Antibody side chains at the surface of MerP

A histidine on a helix, just past a pair of cysteines, marked the site engaged by this antibody Fv. The target was MerP, a mercury-binding protein of the MerTP permease family from Actinomycetota. All structures and binding effects described here were computed, and none was measured.

Target sequence: MSEFTADGTDRTTTLKISGLTCEHCVAHVTEELEALPGVKNVSVILNKGGQSVATVVSDVVVDDAALAAAVDEAGDYVLDAVERDAV

Starting design: VH: QVQLVQSGAEVKKPGSSVKVSCKASGGNFDSDAISWVRQAPGQGLEYLGYIIAYSGYANYNEKFKGRVTITADKSTSTAYMELSSLRSEDTAVYYCARAYAGPDSNPFNLRVWGQGTMVTVSS VL: DVVMTQSPLSLPVTLGQPASISCRSSQSLVSSNGKTYLNWFQQRPGQSPRRLIYKVSRRTSGVPDRFSGSGSGTDFTLKISRVEAEDVGVYYCMQGTYEPPTFGQGTKLEIK

Folding the sequences together gives this model.
């Protein structure tokens, strides 16, 4: 029997972002985060008037400065929190 | 990676029109603002106008007095700039440049530029 | 239109020395949302412009940290801490706060 497991370097990072108001804003944030080295997948749940949640799957640790820069590049947003899986 | 590839150089006579294309690859064209900027030989940069891809809204620098028309085709991820009633002072390299479009993004934050299209207007 | 005035227009610099380029706007570039949309572009000989700095002081990804932007209101500065041969070109400031966006005249940086 064989067991499939994810690559041991895959990480999930959750971002809390305020200021997103529309699907185009989601697309901007998605594009910038996807452009970061080592990012495999980005999923954004829009929450107008509150904190939207971006889930970033990567095979490296993406540092806070890179995440903040990507969010700032995407528009006039605020990166409120970065929540990482256990290391 | 987002790339913008423009159509080739053109030689035009005064009084005619030119239409330059700008094809985007990578990224999400529907969420883009595409700006057009020109540069006369040995001169600085001059803003022509932009289009918001998802809405088709375009706005122009008044200096061109209705001679410029900017359009986009979302099905081909291509923006176009047409300049009519050409004069010799319209001889320039024409660039397209990309920014994010949307209520929370400044559409003039020109991160990605095309390679430029030389338009020469001579008799 | 907002007038953007750069100085100097020509900037010969010795390799390894710092360079500073000033950009002044005819009115404040602070938007009603509190942001300042002042950009700096570099155009190397024969190339398209490349954005170096956005929102006054934010470096575009891949821009070396020897480039820095600063300023507020109407007065802005681009600094290069140690000029390298690859820095030769024309530098433009641009405001994106008001329509139409407008560029400075450009500053030609040369190695002397």
């Amino acid at each position: 029997m064989s067991e499939f497991t994810a690559d041991g370097t895959d990480r999930t990072t959750t971002l809390k972002i305020s200021g997103l108001t529309c699907e185009h804003c989601v697309a901007h944030v998605t594009e910038e985060l996807e452009a970061l080295p080592g990012v495999k997948n980005v999923s954004v749940i829009l929450n107008k008037g509150g904190q939207s949640v971006a889930t970033v799957v990567s095979d490296v640790v993406v540092d806070d400065a890179a995440l903040a820069a990507a969010v700032d590049e995407a528009g006039d947003y605020v990166l409120d929190a970065v929540e990482r899986d256990a290391v | 990676q987002v790339q913008l590839v423009q159509s080739g150089a053109e030689v035009k006579k005064p009084g005619s029109s030119v239409k330059v294309s700008c094809k985007a690859s990578g990224g999400n064209f529907d969420s883009d603002a595409i700006s057009w900027v020109r540069q006369a030989p040995g001169q600085g940069l001059e803003y022509l106008g932009y289009i918001i891809a998802y809405s088709g809204y375009a706005n122009y620098n008044e200096k061109f007095k209705g001679r410029v028309t900017i359009t986009a085709d979302k099905s081909t991820s291509t923006a176009y700039m047409e300049l009519s009633s050409l004069r010799s002072e319209d001889t320039a390299v024409y660039y397209c440049a990309r920014a994010y479009a949307g209520p929370d993004s400044n559409p003039f934050n020109l991160r990605v530029w095309g390679q430029g299209t030389m338009v020469t207007v001579s008799s | 239109d907002v007038v953007m005035t750069q100085s100097p227009l020509s900037l010969p610099v010795t390799l390894g020395q710092p360079a500073s380029i000033s950009c002044r706007s005819s009115q404040s570039l602070v938007s009603s949302n509190g942001k300042t949309y002042l950009n700096w572009f570099q155009q190397r000989p024969g190339q398209s412009p490349r954005r170096l700095i956005y929102k006054v002081s934010r470096r575009t990804s891949g821009v070396p940290d020897r480039f820095s932007g600063s300023g507020s209101g109407t007065d802005f500065t681009l600094k290069i801490s140690r000029v390298e041969a690859e820095d030769v070109g024309v530098y433009y400031c641009m405001q994106g706060t008001y329509e139409p966006p407008t560029f400075g005249q450009g500053t030609k940086l040369e190695i002397k």

Antibody residues are labelled VH or VL and numbered sequentially along each chain; unlabelled residues belong to MerP. That histidine, His28, shared the site with His24, Cys22, Cys25 and the acidic Glu31, Glu32, Asp72, Glu73 and Asp76. Each design was compared with its parent, the best design up to that point.

1. VH Y100K replaced a CDR-H3 tyrosine that lay against His28, Glu31, Glu32 and Ala74 and hydrogen-bonded to both glutamates. The mutation was predicted to be a wash and was not kept. Lysine formed salt bridges with both glutamates and retained most of the packing, probably an even exchange.

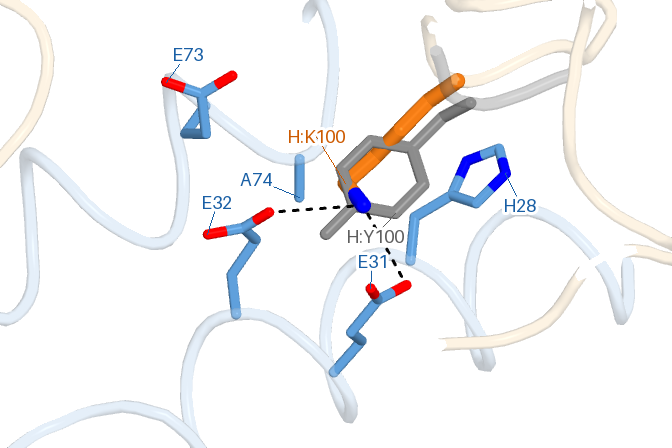
VH Y100K near His28, Glu31, Glu32, Glu73 and Ala74, with the old side chain gray, the new one orange and target residues blue. In every panel, a dashed line is a polar contact in that particular model; the description keeps to bonds found in a majority of the models.

2. VH S31H changed a CDR-H1 serine that hydrogen-bonded to His24 and, through its backbone, to His28. The variant's modelled grip was looser than the parent's. It could not be placed reliably on MerP, so crowding by the larger ring remained a conjecture.

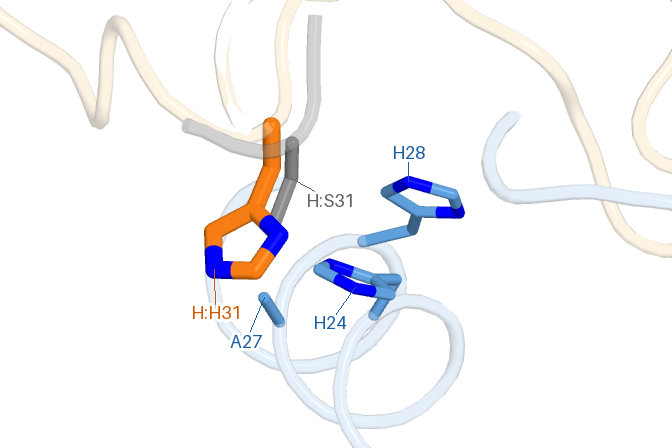
VH S31H laid onto the parent's pose, beside His24, Ala27 and His28.

3. VH D30P and VH S105R altered a CDR-H1 aspartate that grazed His24 and a CDR-H3 serine that hydrogen-bonded to His28 and the Ala74 backbone. With both, the antibody was predicted to bind less tightly. No dependable structure emerged. Proline restricts a backbone and arginine needs room, but neither could be blamed individually.

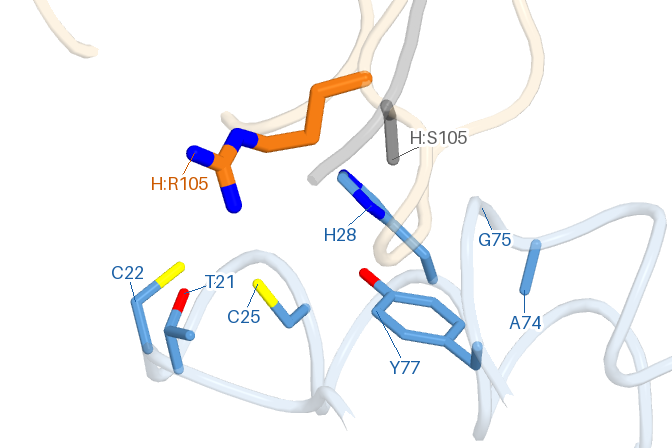
VH S105R laid onto the parent's pose, near Cys25, His28, Ala74 and Tyr77.

4. VH S31H, at the serine bonded to His24 and His28, was paired with VL K55H. That CDR-L2 lysine had formed salt bridges with Asp72 and Asp76 and hydrogen bonds to the Asp72 and Gly75 backbones. Relative to the parent, computed affinity was lowered. The binding geometry was uncertain. A mostly neutral histidine should pair less well with aspartates, but VH S31H had already been unfavorable alone.

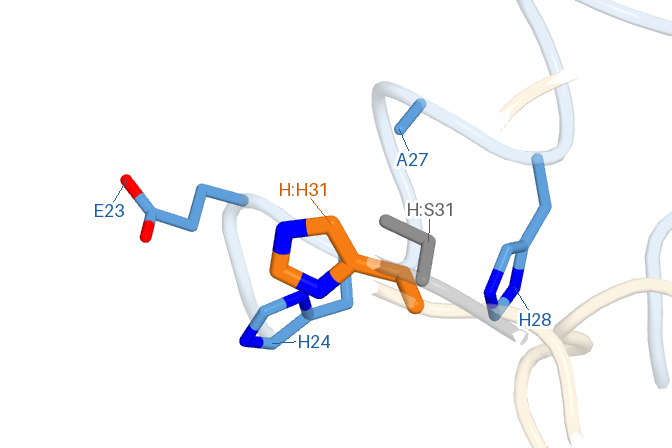
VH S31H superimposed on the parent's pose, with Glu23, His24, Ala27 and His28.

5. VH N28R replaced a CDR-H1 asparagine that only brushed Ala27 and Glu31. The variant was no different from the parent in predicted binding and was set aside. Arginine rested on Ala27 and Thr30 and paired with Glu34. Across the interface, VL Ser61 gained a hydrogen bond while VL Tyr54 and VL Lys55 lost some, perhaps cancelling any benefit.

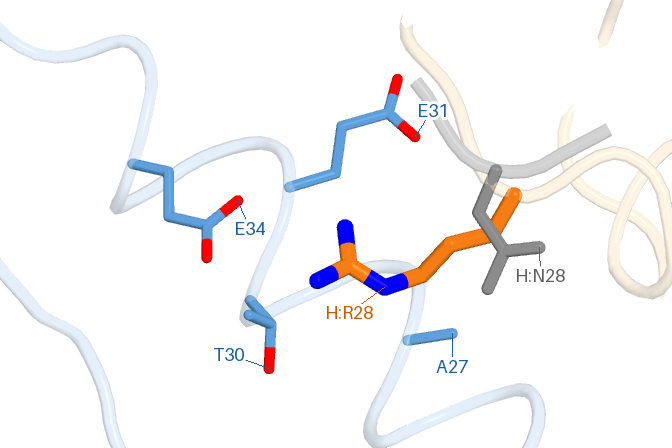
VH N28R with Ala27, Thr30, Glu31 and Glu34.

6. VH D104G removed a CDR-H3 aspartate that hydrogen-bonded to Thr21, packed against Thr21, Cys25 and Tyr77, and shared a backbone hydrogen bond with Asp76. The predicted effect on affinity was highly beneficial, and this design became the parent. Glycine kept only the backbone bond, and VH Ser105 and VL Lys55 lost bonds to MerP's backbone. Removing a negative charge near Asp76, or letting the loop relax, may have outweighed those losses.

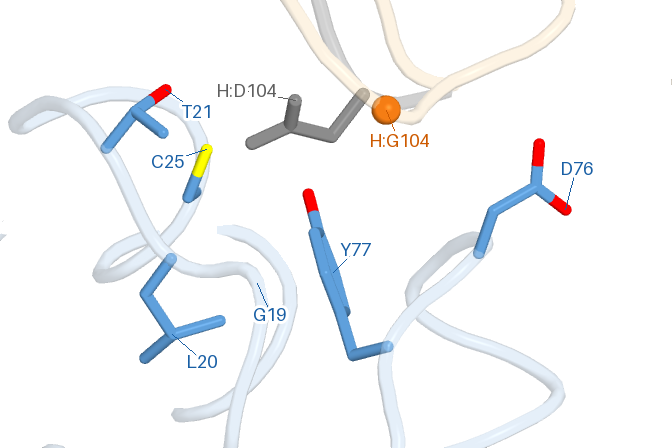
VH D104G with Thr21, Cys25, Asp76 and Tyr77.

7. VH R98Y exchanged the CDR-H3 arginine that formed a salt bridge with Glu31. The mutation was predicted to be a setback. Tyrosine scarcely reached Glu31, and the lost charge pair probably mattered more than the contacts gained by VH Ser31 and VH Ser105.

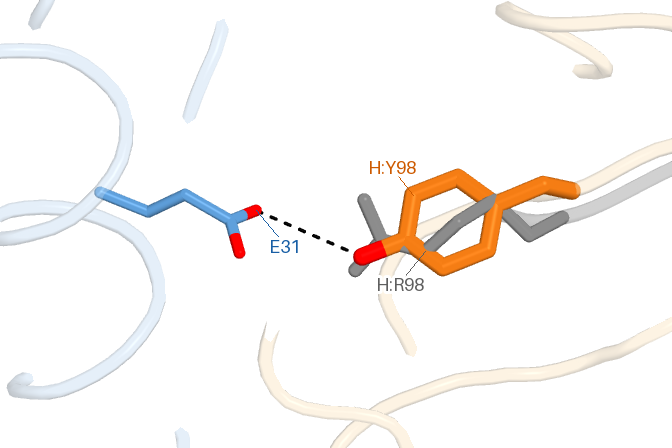
VH R98Y with Glu31.

8. VH S31Q and VH S105M enlarged two serines, the first bonded to His24 and His28, the second to His28. The modelled grip was far looser than before. Glutamine preserved the hydrogen bonds and added packing, while methionine traded its bond for contact with His24, Cys25 and His28. However, VH Pro103 shifted from Cys22 to His24, and VH Gly104 lost its bond to Asp76. The combined bulk may have displaced CDR-H3.

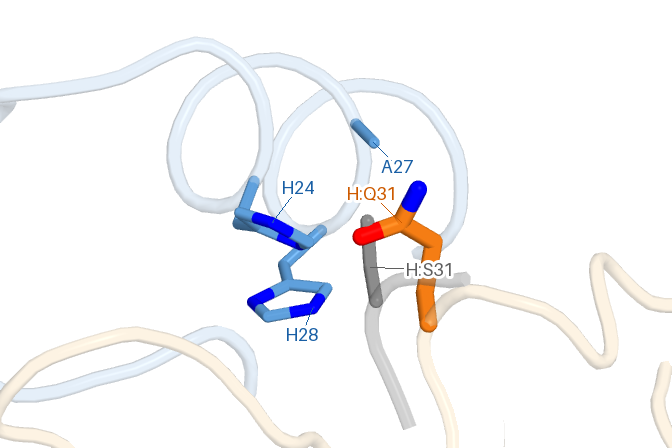
VH S31Q with His24, Ala27 and His28.

9. VH Y54N replaced the CDR-H2 tyrosine resting on His24. With this mutation, the antibody was expected to bind much less tightly. Asparagine still touched His24, but VH Ser31 lost its hydrogen bond there, while VH Asn28 gained a backbone bond to Glu31. The broad aromatic ring had probably supported the histidine in a way a small amide could not.

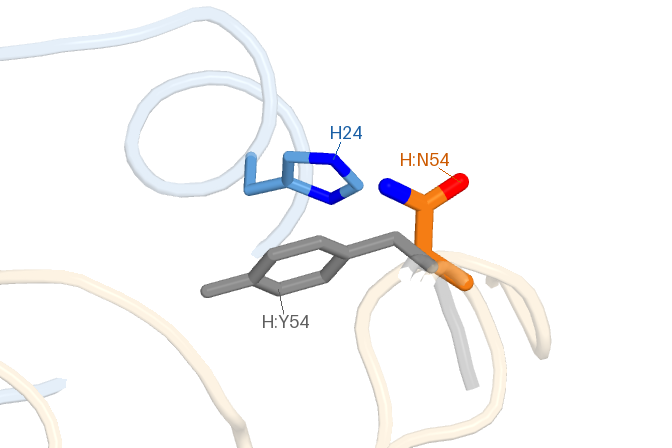
VH Y54N with His24.

10. VH Y100K was tried again, now alongside VH Gly104, at the tyrosine contacting His28, Glu31, Glu32 and Ala74. Computed affinity was neither raised nor lowered, and the parent stayed. Lysine again bridged both glutamates, suggesting that charge pairing could stand in for tyrosine's hydrogen bonds.

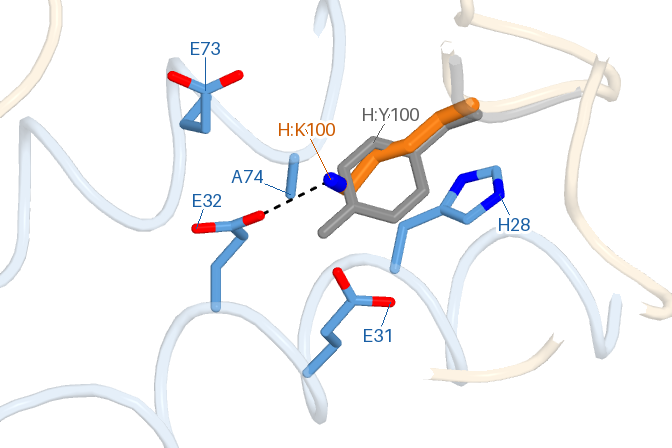
VH Y100K with His28, Glu31, Glu32, Glu73 and Ala74.

11. VH R111K changed a CDR-H3 arginine that formed salt bridges with Glu31, Glu32 and Glu73. The variant was predicted to be a stronger binder and became the parent. Lysine gave up Glu31, held the other bridges and packed against Glu73. Its slimmer tip may have fitted better while preserving the charge.

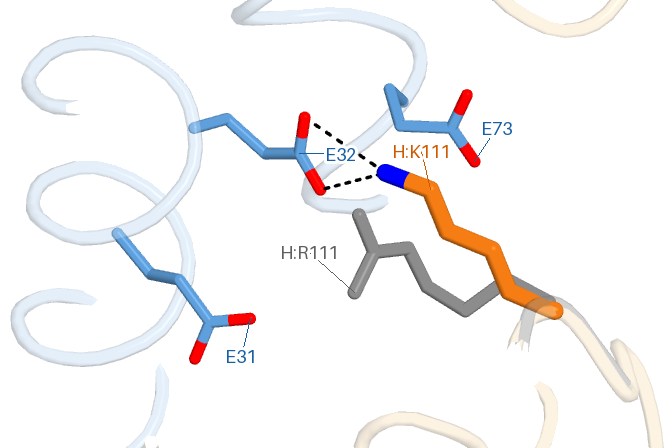
VH R111K with Glu31, Glu32 and Glu73.

12. VH N28V replaced the CDR-H1 asparagine, which in this parent lay against Ala27. No effect on affinity was expected, and asparagine was retained. Valine made the same contact. Together with the arginine result, this suggested a tolerant position at the rim.

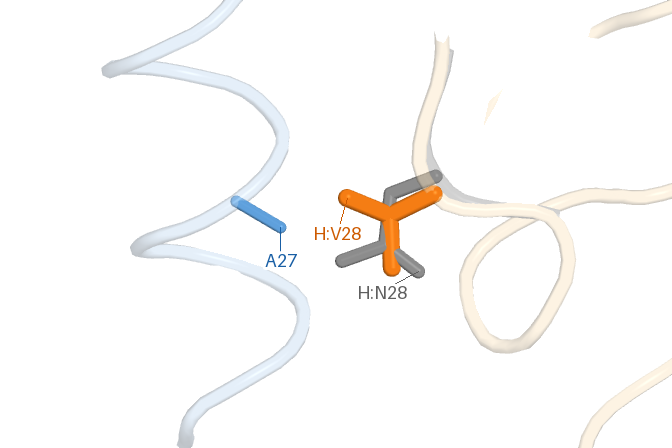
VH N28V with Ala27.

13. VL K35N shortened a CDR-L1 lysine that leaned on Asp76. The mutation was predicted to be about neutral and was not carried forward. Asparagine hydrogen-bonded to Asp76, apparently replacing one contact with another of similar worth.

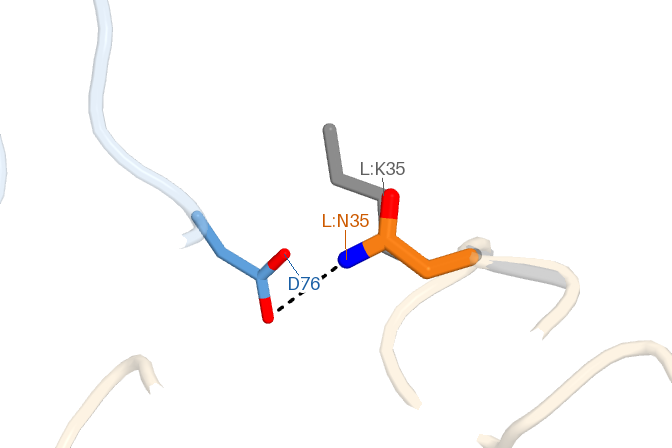
VL K35N with Asp76.

14. VH S31A and VH R98Y removed the serine hydroxyl bonded to His24 and the arginine paired with Glu31. The computed grip was looser than the parent's. Alanine touched both histidines and kept the backbone bond to His28, but tyrosine hardly met Glu31. VH Asn28 and VH Tyr100 also lost packing. Since VH R98Y had been unfavorable alone, alanine's contribution remained unclear.

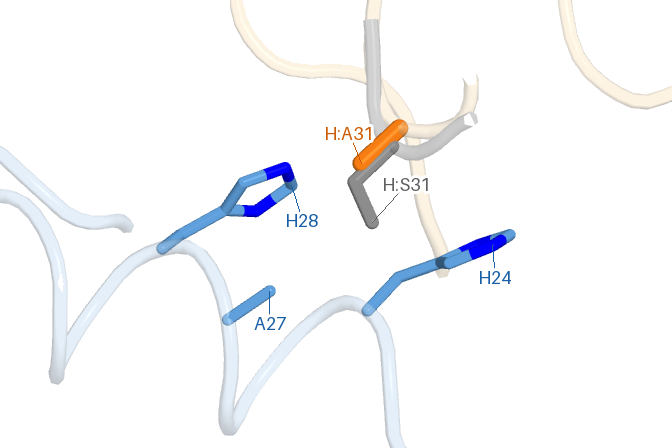
VH S31A with His24, Ala27 and His28.

15. VH S105A and VL K35R changed the serine bonded to His28 and the lysine lying against Asp76. With both, the antibody was predicted to bind about as tightly, so the parent stood. Alanine only skimmed His28 and Tyr77, while arginine added a salt bridge to Asp76 and VL Lys55 regained its bond to Gly75. Gains and losses may have balanced, or each may have mattered little.

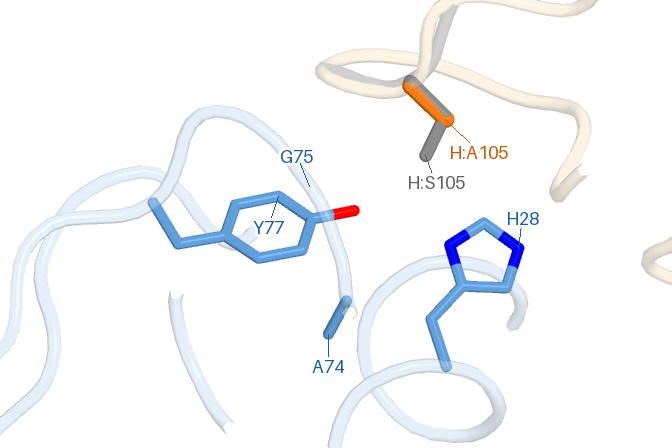
VH S105A with His28, Ala74, Gly75 and Tyr77.

16. VL Y37G and VL Y54N removed two tyrosines. The first, in CDR-L1, had touched and hydrogen-bonded to Asp76; the second, in the framework, had bonded to Asp72 and the Glu73 backbone while resting on Glu73. The predicted effect on affinity was beneficial, and both mutations were kept. Neither new residue made lasting contact with MerP, but VL Arg58 gained packing and a salt bridge with Glu73, plus a hydrogen bond to the Ala69 backbone. The pair may have cleared room for that arginine.

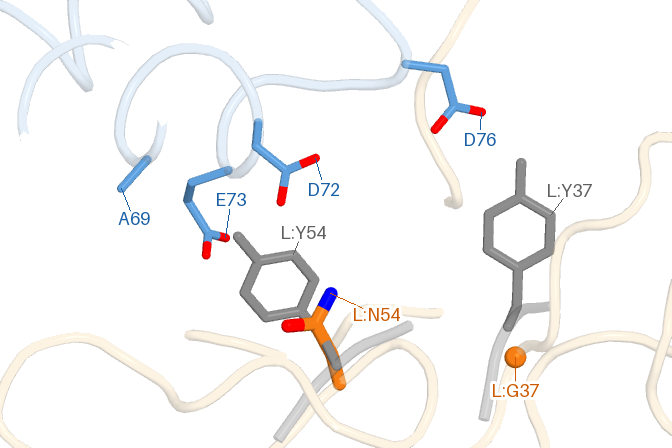
VL Y54N and VL Y37G with Ala69, Asp72, Glu73 and Asp76.

The best design overall carried VH D104G, VH R111K, VL Y37G and VL Y54N. It was predicted to bind far better than the starting design, with moderate confidence in the modelled interface.

Final design: VH: QVQLVQSGAEVKKPGSSVKVSCKASGGNFDSDAISWVRQAPGQGLEYLGYIIAYSGYANYNEKFKGRVTITADKSTSTAYMELSSLRSEDTAVYYCARAYAGPGSNPFNLKVWGQGTMVTVSS VL: DVVMTQSPLSLPVTLGQPASISCRSSQSLVSSNGKTGLNWFQQRPGQSPRRLINKVSRRTSGVPDRFSGSGSGTDFTLKISRVEAEDVGVYYCMQGTYEPPTFGQGTKLEIK

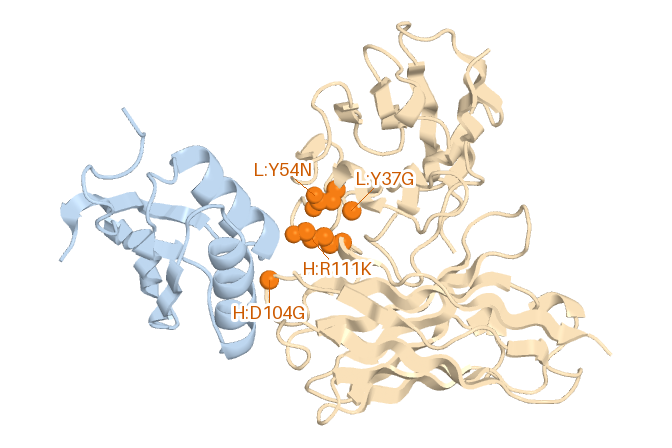
The whole final complex, with MerP pale blue, the antibody pale orange and side chains that differ from the start as orange spheres.

Taken together, the predictions favored positive side chains facing MerP's acids: VH Arg98 at Glu31, VH Lys111 at Glu32, and VL Arg51, VL Lys55 and VL Arg58 around Asp72, Glu73 and Asp76. At the histidines, they favored aromatic VH Tyr54 and small residues at VH positions 31 and 105, while VH position 100 accepted tyrosine or lysine. The largest predicted gain came from glycine at VH position 104, whose backbone met Asp76. Smaller residues at VL positions 37 and 54 were favored as a pair.

The predictions argued against aspartate at VH position 104, added bulk beside the histidines, and loss of the VH Tyr54 ring or the VH Arg98 salt bridge. Extra contacts alone were a poor guide to predicted affinity.